Target, a PAS domain-containing protein from Paracoccus: MKPRKRLDYKAIFLGLPVAAIIAQDRIIMDCNGAALSLFRARRRDVVLQPFSVLYPDLDEFEAAGRRMEPSLIGGVPQDDNRIMRRLDGSHFWVRVRGHAFNPAVPHEMTAWLFSEITEDRDAKKTAISLTQRERDVAALLVDKLTSKQIAIALGISPKTVDIHRGSLLKKYSAASTTELIGMLRA

Starting binder, a 65-residue minibinder: DEEILRVLFEWLREILKALEEGIRERIRNGTFKDDDIYKSSNGWPMSLKDIKELRKIIEEYDKNQ

Predicted starting complex, target first:
Amino acid sequence: MKPRKRLDYKAIFLGLPVAAIIAQDRIIMDCNGAALSLFRARRRDVVLQPFSVLYPDLDEFEAAGRRMEPSLIGGVPQDDNRIMRRLDGSHFWVRVRGHAFNPAVPHEMTAWLFSEITEDRDAKKTAISLTQRERDVAALLVDKLTSKQIAIALGISPKTVDIHRGSLLKKYSAASTTELIGMLRA
Amino acid sequence: DEEILRVLFEWLREILKALEEGIRERIRNGTFKDDDIYKSSNGWPMSLKDIKELRKIIEEYDKNQ
């Protein structure tokens, strides 16, 4: 009868191909290699830092926290899509799932999984592929709403709206919002 | 540490199951490449390469439980 091998749980966490972060009181306590790669970060620049360093601003950080609280309290995981910030200053769309180990105090001890949301490649690059948020922002831009009005309508920060608009400008190779709107209407 | 991993693997198992169920048809039809990101209604976007790696990790974890 062979003894069971002890599994090196730390090595497994560090080697997962899915970005993971462990937080306590919204301070990053640990992260794995996939998370460091995703956020273009060194471990020493992330561990023991406030989770807010991975967000575009405090408004988006607080909004994301409010959206996740029902899932954390209820113990039923729900994915949330949000813009987050890499430590090189770039922004990107992320699918996030969180778990609270103490639902009564949801941010006391949490585990998080992250995955970058990128566009699927179509058969050719003959069509511009938009995320749902980009489509939502594009529609409201065509209706001539300001970034502040769009932010209210979508329940996100004006900075996050500006990030989506920037992504739209890049995808359409438009030099201005006016040019972008012209392309969207064509 | 052990409790954290147990929770994470319950999650990863669920995600993997949903991804694999969703991509079985597309792989059979030859419409899916290793670098393509697969999305399912119940799973997370992952490349086929990362799905294969995740399956391997989960199987090793389960062998030692």

The site spans a helical, largely hydrophobic patch of the target (Tyr9, Ile12, Phe13), an adjoining loop (Leu16 to Val18) and a sheet face bearing Arg95, Arg97 and Leu113. The binder covers it with two helices and a short strand. Every structure and binding outcome here is calculated, and none comes from experiment. Each mutant is compared with the reference, the best binder so far, initially the starting design.

Problem: Binder Lys33 has no steady target contact, and Pro45 makes a backbone hydrogen bond to target Ser115. What do K33R and P45N do together?

Solution: They bring a large predicted gain, and the mutant becomes the reference. Asn45 keeps that bond and adds one to the backbone of target Glu116, while Arg33 lies near like charges, target Arg121 and Lys125. The new bond is a plausible cause, but neither mutation is isolated.

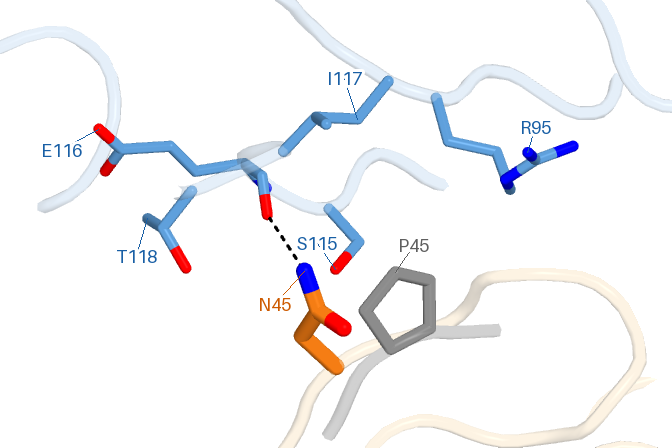
P45N near target Ser115 and Glu116, with the old side chain gray, the new one orange and target residues blue. In every panel, a dashed line is a polar contact in that particular model; only those that persist from model to model count as bonds in the text.

Problem: Binder Trp44 hydrogen-bonds to target Asp79 and rests on Arg95, Arg97 and Leu113 to Ser115. How does W44F fare?

Solution: It is predicted to be harmless, and the reference stays. Phe44 loses Asp79 but keeps the other packing, suggesting that the aromatic surface matters more than the hydrogen bond.

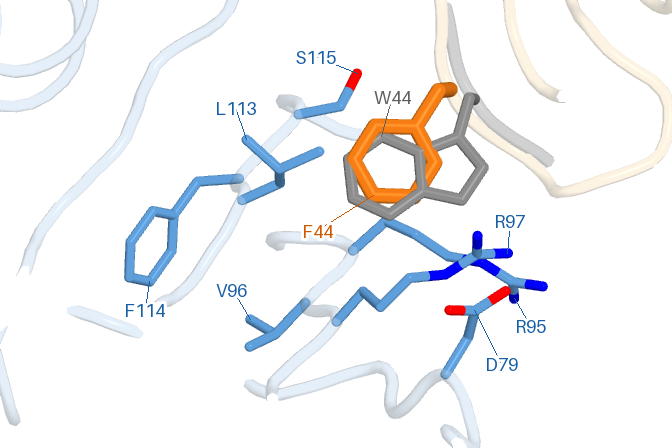
W44F among target Asp79, Arg95, Arg97 and Leu113.

Problem: Binder Glu2 hydrogen-bonds to target Tyr9, Glu14 forms a salt bridge with Arg97, Arg33 lies near Arg121, and Asn64 touches Leu7. What follows from E2R, E14R, R33N and N64E?

Solution: The mutant scores far below the reference. Arg2 and Glu64 still pack, but the hydrogen bond and salt bridge disappear, and Asn33 has no steady partner. Reversing the charge opposite target Arg97 is a likely contributor.

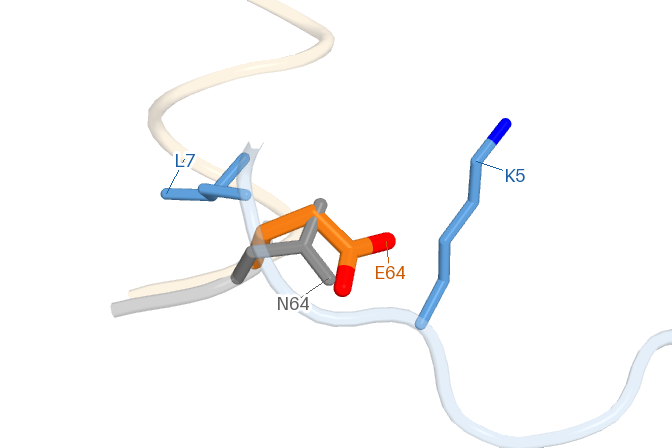
N64E beside target Lys5 and Leu7.

Problem: Binder Asp1 only grazes target Tyr9. What does D1M change?

Solution: It outperforms the reference in silico and replaces it. Met1 lies against target Tyr9, Lys10, Phe13 and Ile22. A long, flexible nonpolar chain probably covers this patch as a short carboxylate cannot.

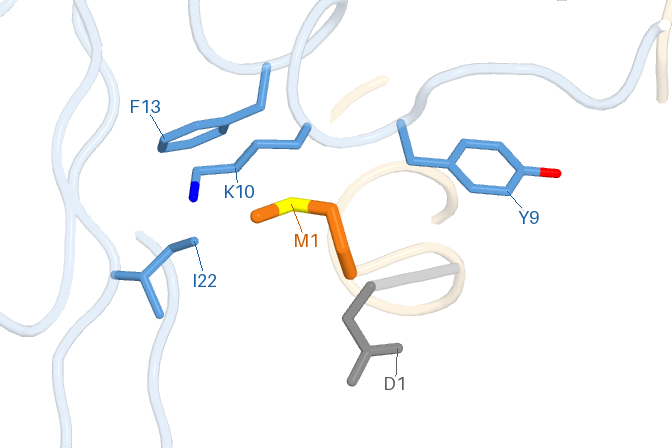
D1M with target Tyr9, Lys10, Phe13 and Ile22.

Problem: Binder Asn45 hydrogen-bonds to target Ser115 and Glu116. What is the effect of N45S?

Solution: The result is a predicted loss. Ser45 retains both bonds and even adds another to target Ser115, so the contacts do not explain it.

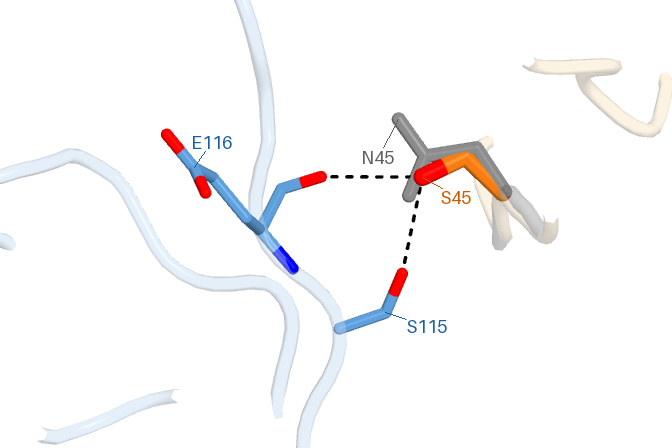
N45S by target Ser115 and Glu116, with the old binder laid onto the new pose.

Problem: Binder Asp34 sits in a loop with no lasting target contact. Does D34E matter?

Solution: The mutant scores level with the reference and is set aside. Glu34 finds no partner either, and the lost salt bridge between binder Asp36 and target Arg121 has no evident cost.

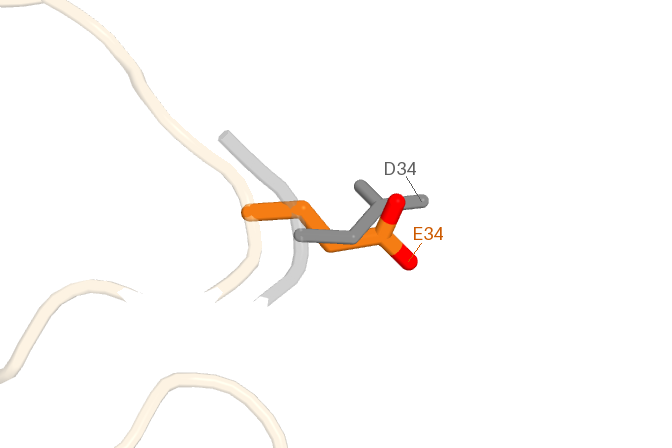
D34E, with no target residue close enough to draw.

Problem: Binder Met1 covers the patch around target Phe13, Glu2 bonds to Arg6 and Tyr9, Ile15 brushes Leu113, and Asn64 meets Leu7. What about M1L, E2F, I15V and N64T?

Solution: The combination is predicted to be very damaging. Leu1 misses target Phe13 and Ile22, Phe2 packs on Tyr9 without the polar bonds, Val15 has no steady contact, and Thr64 stays on Leu7. The weakened grip at the N-terminus may be responsible, though no mutation is tested alone.

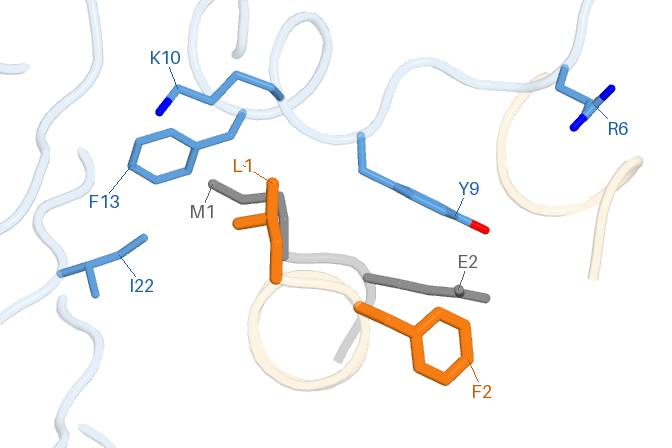
M1L and E2F near target Arg6, Tyr9, Phe13 and Ile22.

Problem: Binder Glu3 touches target Phe101, Phe9 contacts Ile12 and Leu16, Glu14 pairs with Arg97, and Arg33 is close to Arg121. How do E3D, F9G, E14R and R33Y play out?

Solution: The mutant underperforms badly in silico. It cannot be placed reliably on the target, so its contacts are unknown. Glycine removes a hydrophobic side chain and tends to destabilize helices, which may compound the charge reversal at binder position 14.

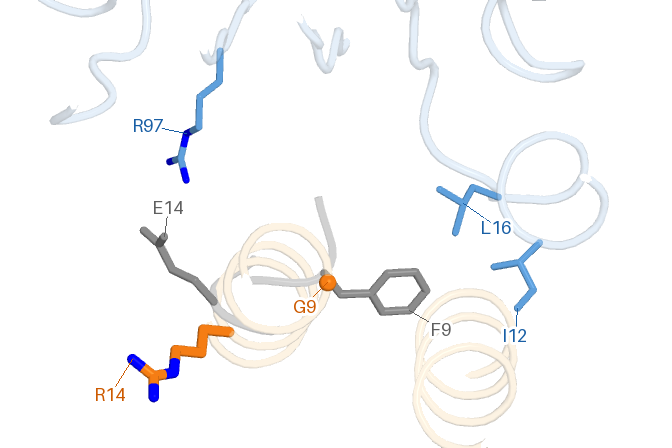
E14R and F9G with target Ile12, Leu16 and Arg97, the mutant laid onto the earlier design's pose.

Problem: Binder Leu8 lies on target Phe13 and Leu113, and Glu53 skims Pro17. What do L8F and E53K bring?

Solution: The pair is predicted to be tolerated, leaving the reference unchanged. Phe8 additionally reaches target Ala20, Ala111 and Trp112, and Lys53 packs on Pro17 and bonds to the Gly15 backbone. Binder Phe9 loses target Leu16, however, so gains and losses may cancel.

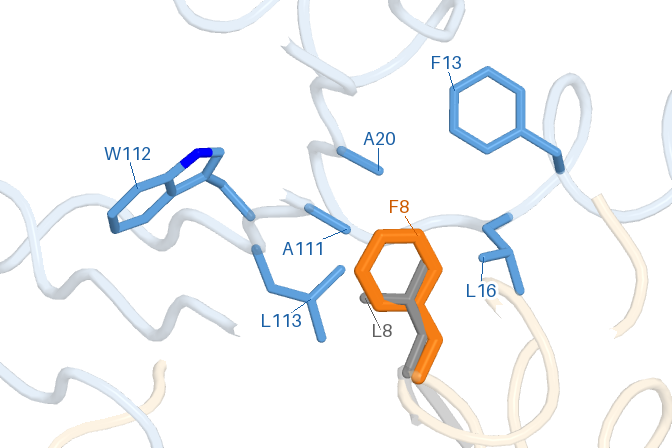
L8F among target Phe13, Ala20, Ala111, Trp112 and Leu113.

Problem: Binder Gly43, in the strand, hardly meets target Arg95. How does G43F compare?

Solution: It scores below the reference, although Phe43 packs against target Arg95 and forms a backbone hydrogen bond with it. Those contacts do not account for the drop; perhaps the backbone here prefers glycine's flexibility.

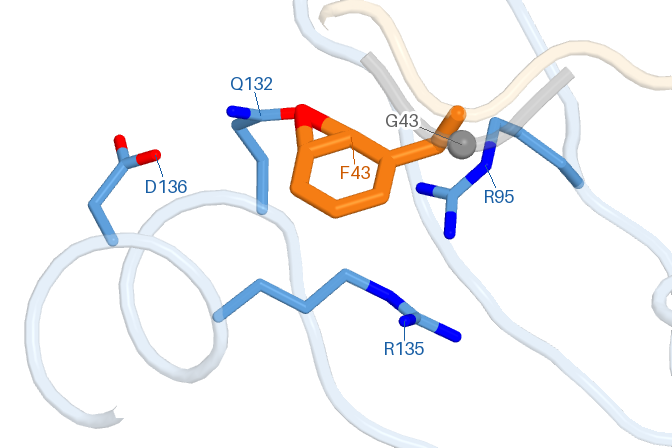
G43F near target Arg95, Gln132, Arg135 and Asp136.

Problem: Binder Ile4 contacts target Ile22, Phe101 and Met109; Leu12 contacts Leu16, Val18 and Leu113; Glu14 pairs with Arg97; and Arg33 neighbors Arg121. What comes of I4L, L12I, E14Q and R33V?

Solution: A large predicted loss follows. Leu4 trades target Met109 for Phe13, Ile12 keeps only Leu16, Gln14 offers Arg97 a hydrogen bond without the charge, and Val33 has no steady contact. Individually modest changes in shape and charge probably add up.

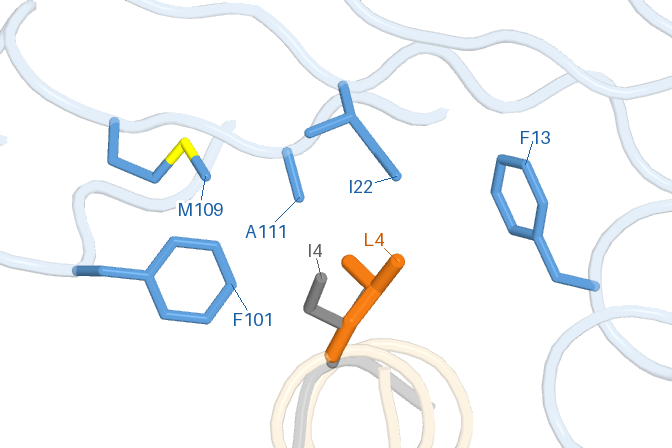
I4L with target Phe13, Ile22, Phe101 and Met109.

Problem: Neither binder Asn29 nor Asp34 holds on to the target. What happens with N29R and D34E?

Solution: The prediction is essentially unchanged, so neither is kept. Both new side chains also lack steady target contacts, which probably explains the indifference.

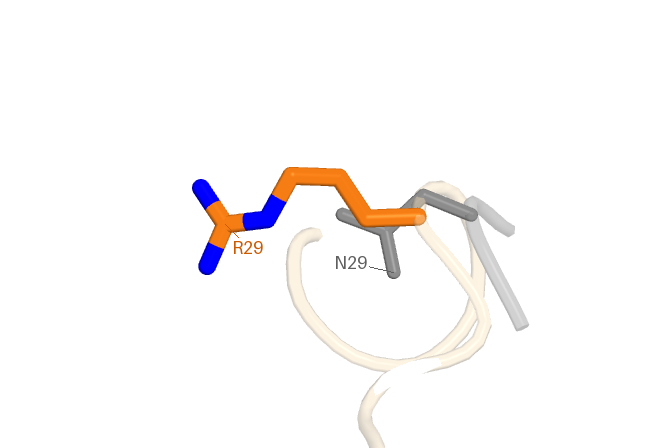
N29R, with no target residue near enough to show.

Problem: Binder Leu8 rests on target Phe13 and Leu113, Glu14 pairs with Arg97, and Ile15 and Gly43 graze Leu113 and Arg95, respectively. What do L8M, E14W, I15S and G43E produce?

Solution: They are predicted to be strongly harmful, and the binder shifts position. Met8 adds target Ala20, Ser15 brushes Arg97, and Glu43 forms salt bridges with Arg95 and Arg97, but Trp14 has no steady partner. Binder Phe9 and Leu12 lose target Ile12 and Leu16, respectively, suggesting that the new bridges cannot offset disturbed helix packing.

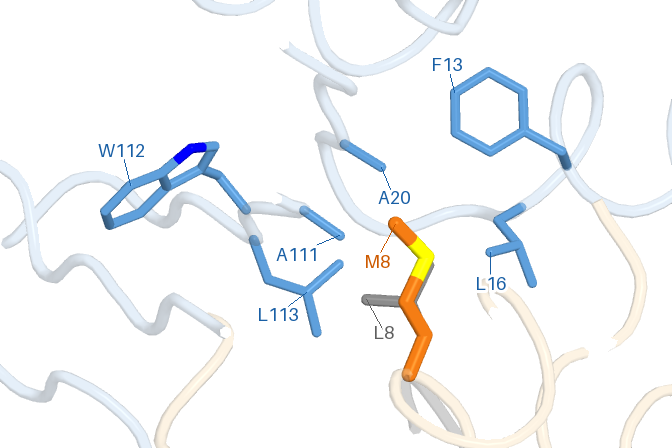
L8M near target Phe13, Ala20 and Leu113.

Problem: Binder Ile4 nestles against target Ile22, Phe101 and Met109. How does I4M perform?

Solution: It underperforms in silico. Met4 exchanges target Met109 for Ala111. Leucine also missed Met109, so isoleucine's particular shape may fit this pocket best.

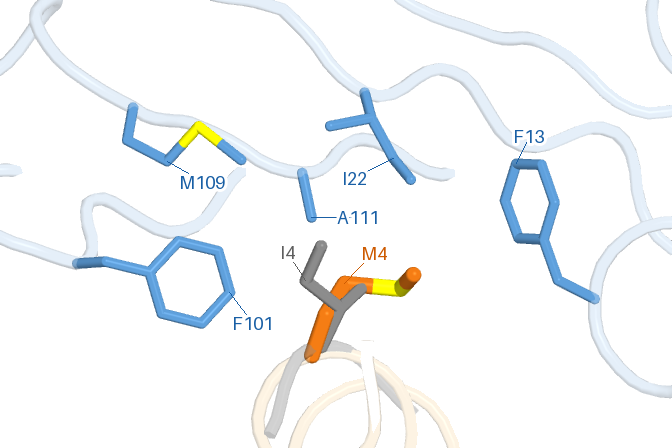
I4M among target Ile22, Phe101, Met109 and Ala111.

Problem: Binder Ile57, in the second helix, leans on target Leu16. What does I57T do?

Solution: The mutation is predicted to be neutral and is not retained. The smaller Thr57 scarcely reaches target Leu16, so that contact seems to contribute little.

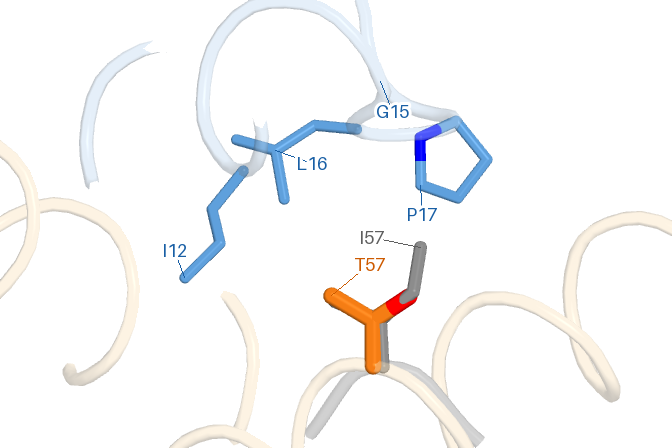
I57T beside target Leu16 and Pro17.

Problem: Binder Asp34 has no steady partner, Asp36 forms a salt bridge with target Arg121, Lys39 skims Thr118 and Asp120, and Asn45 bonds to Ser115 and Glu116. What results from D34E, D36F, K39V and N45S?

Solution: The set is predicted to be advantageous and becomes the reference. Phe36 packs along target Asp120 to Asp122, while Val39 covers Thr118 to Asp120 and makes a backbone hydrogen bond to Asp120. Glu34 remains unpartnered, and Ser45 again adds a bond to target Ser115. Since D34E alone is neutral and N45S alone unfavorable, the gain probably comes from Phe36, Val39 or both engaging this target loop.

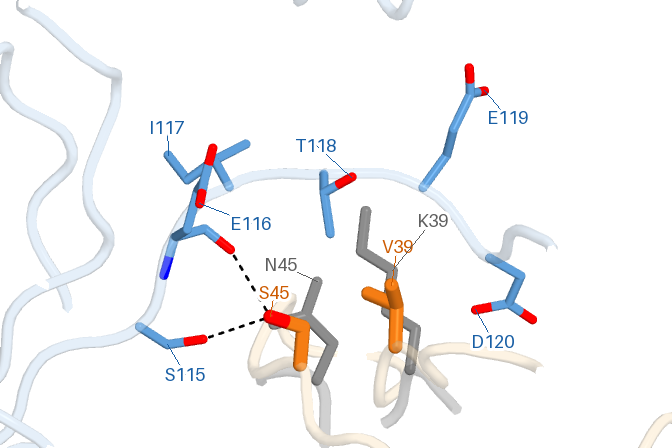
N45S and K39V along target Ser115 to Asp120.

This mutant is the best overall and scores far above the start, carrying D1M, K33R, D34E, D36F, K39V and P45S.

Final binder: MEEILRVLFEWLREILKALEEGIRERIRNGTFREDFIYVSSNGWSMSLKDIKELRKIIEEYDKNQ

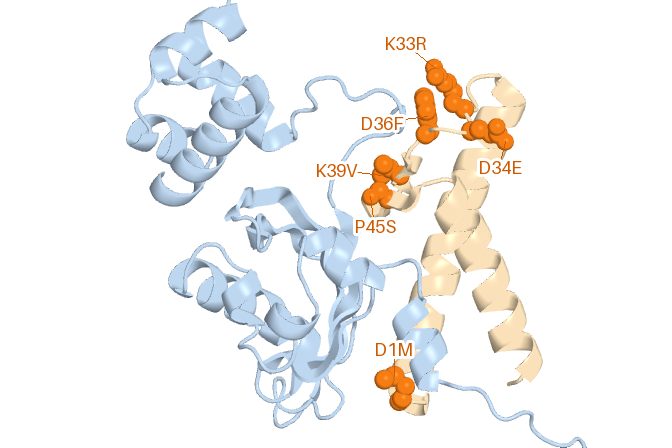
The whole final complex, with the target pale blue, the binder pale orange and side chains that differ from the start as orange spheres.

The predictions favor a nonpolar face on the binder's first helix: Met1 reaching target Phe13 and Ile22, Ile4 against Phe101 and Met109, and Leu8, Phe9, Trp11 and Leu12 covering the helical patch and sheet. They also favor an acid at binder position 14 opposite target Arg97; every mutant replacing Glu14 scores far lower, though always with other mutations present.

Further along the binder, they favor an aromatic at 44, hydrogen bonds from 45 to target Ser115 and Glu116 (asparagine beating serine in direct comparison), and probably nonpolar side chains at 36 and 39 along the target loop around Asp120. Binder positions 29, 34 and 57 appear permissive. The predictions argue against methionine at 4, phenylalanine at 43, changing several contacts of the first helix at once, and assuming that more contacts mean a better design.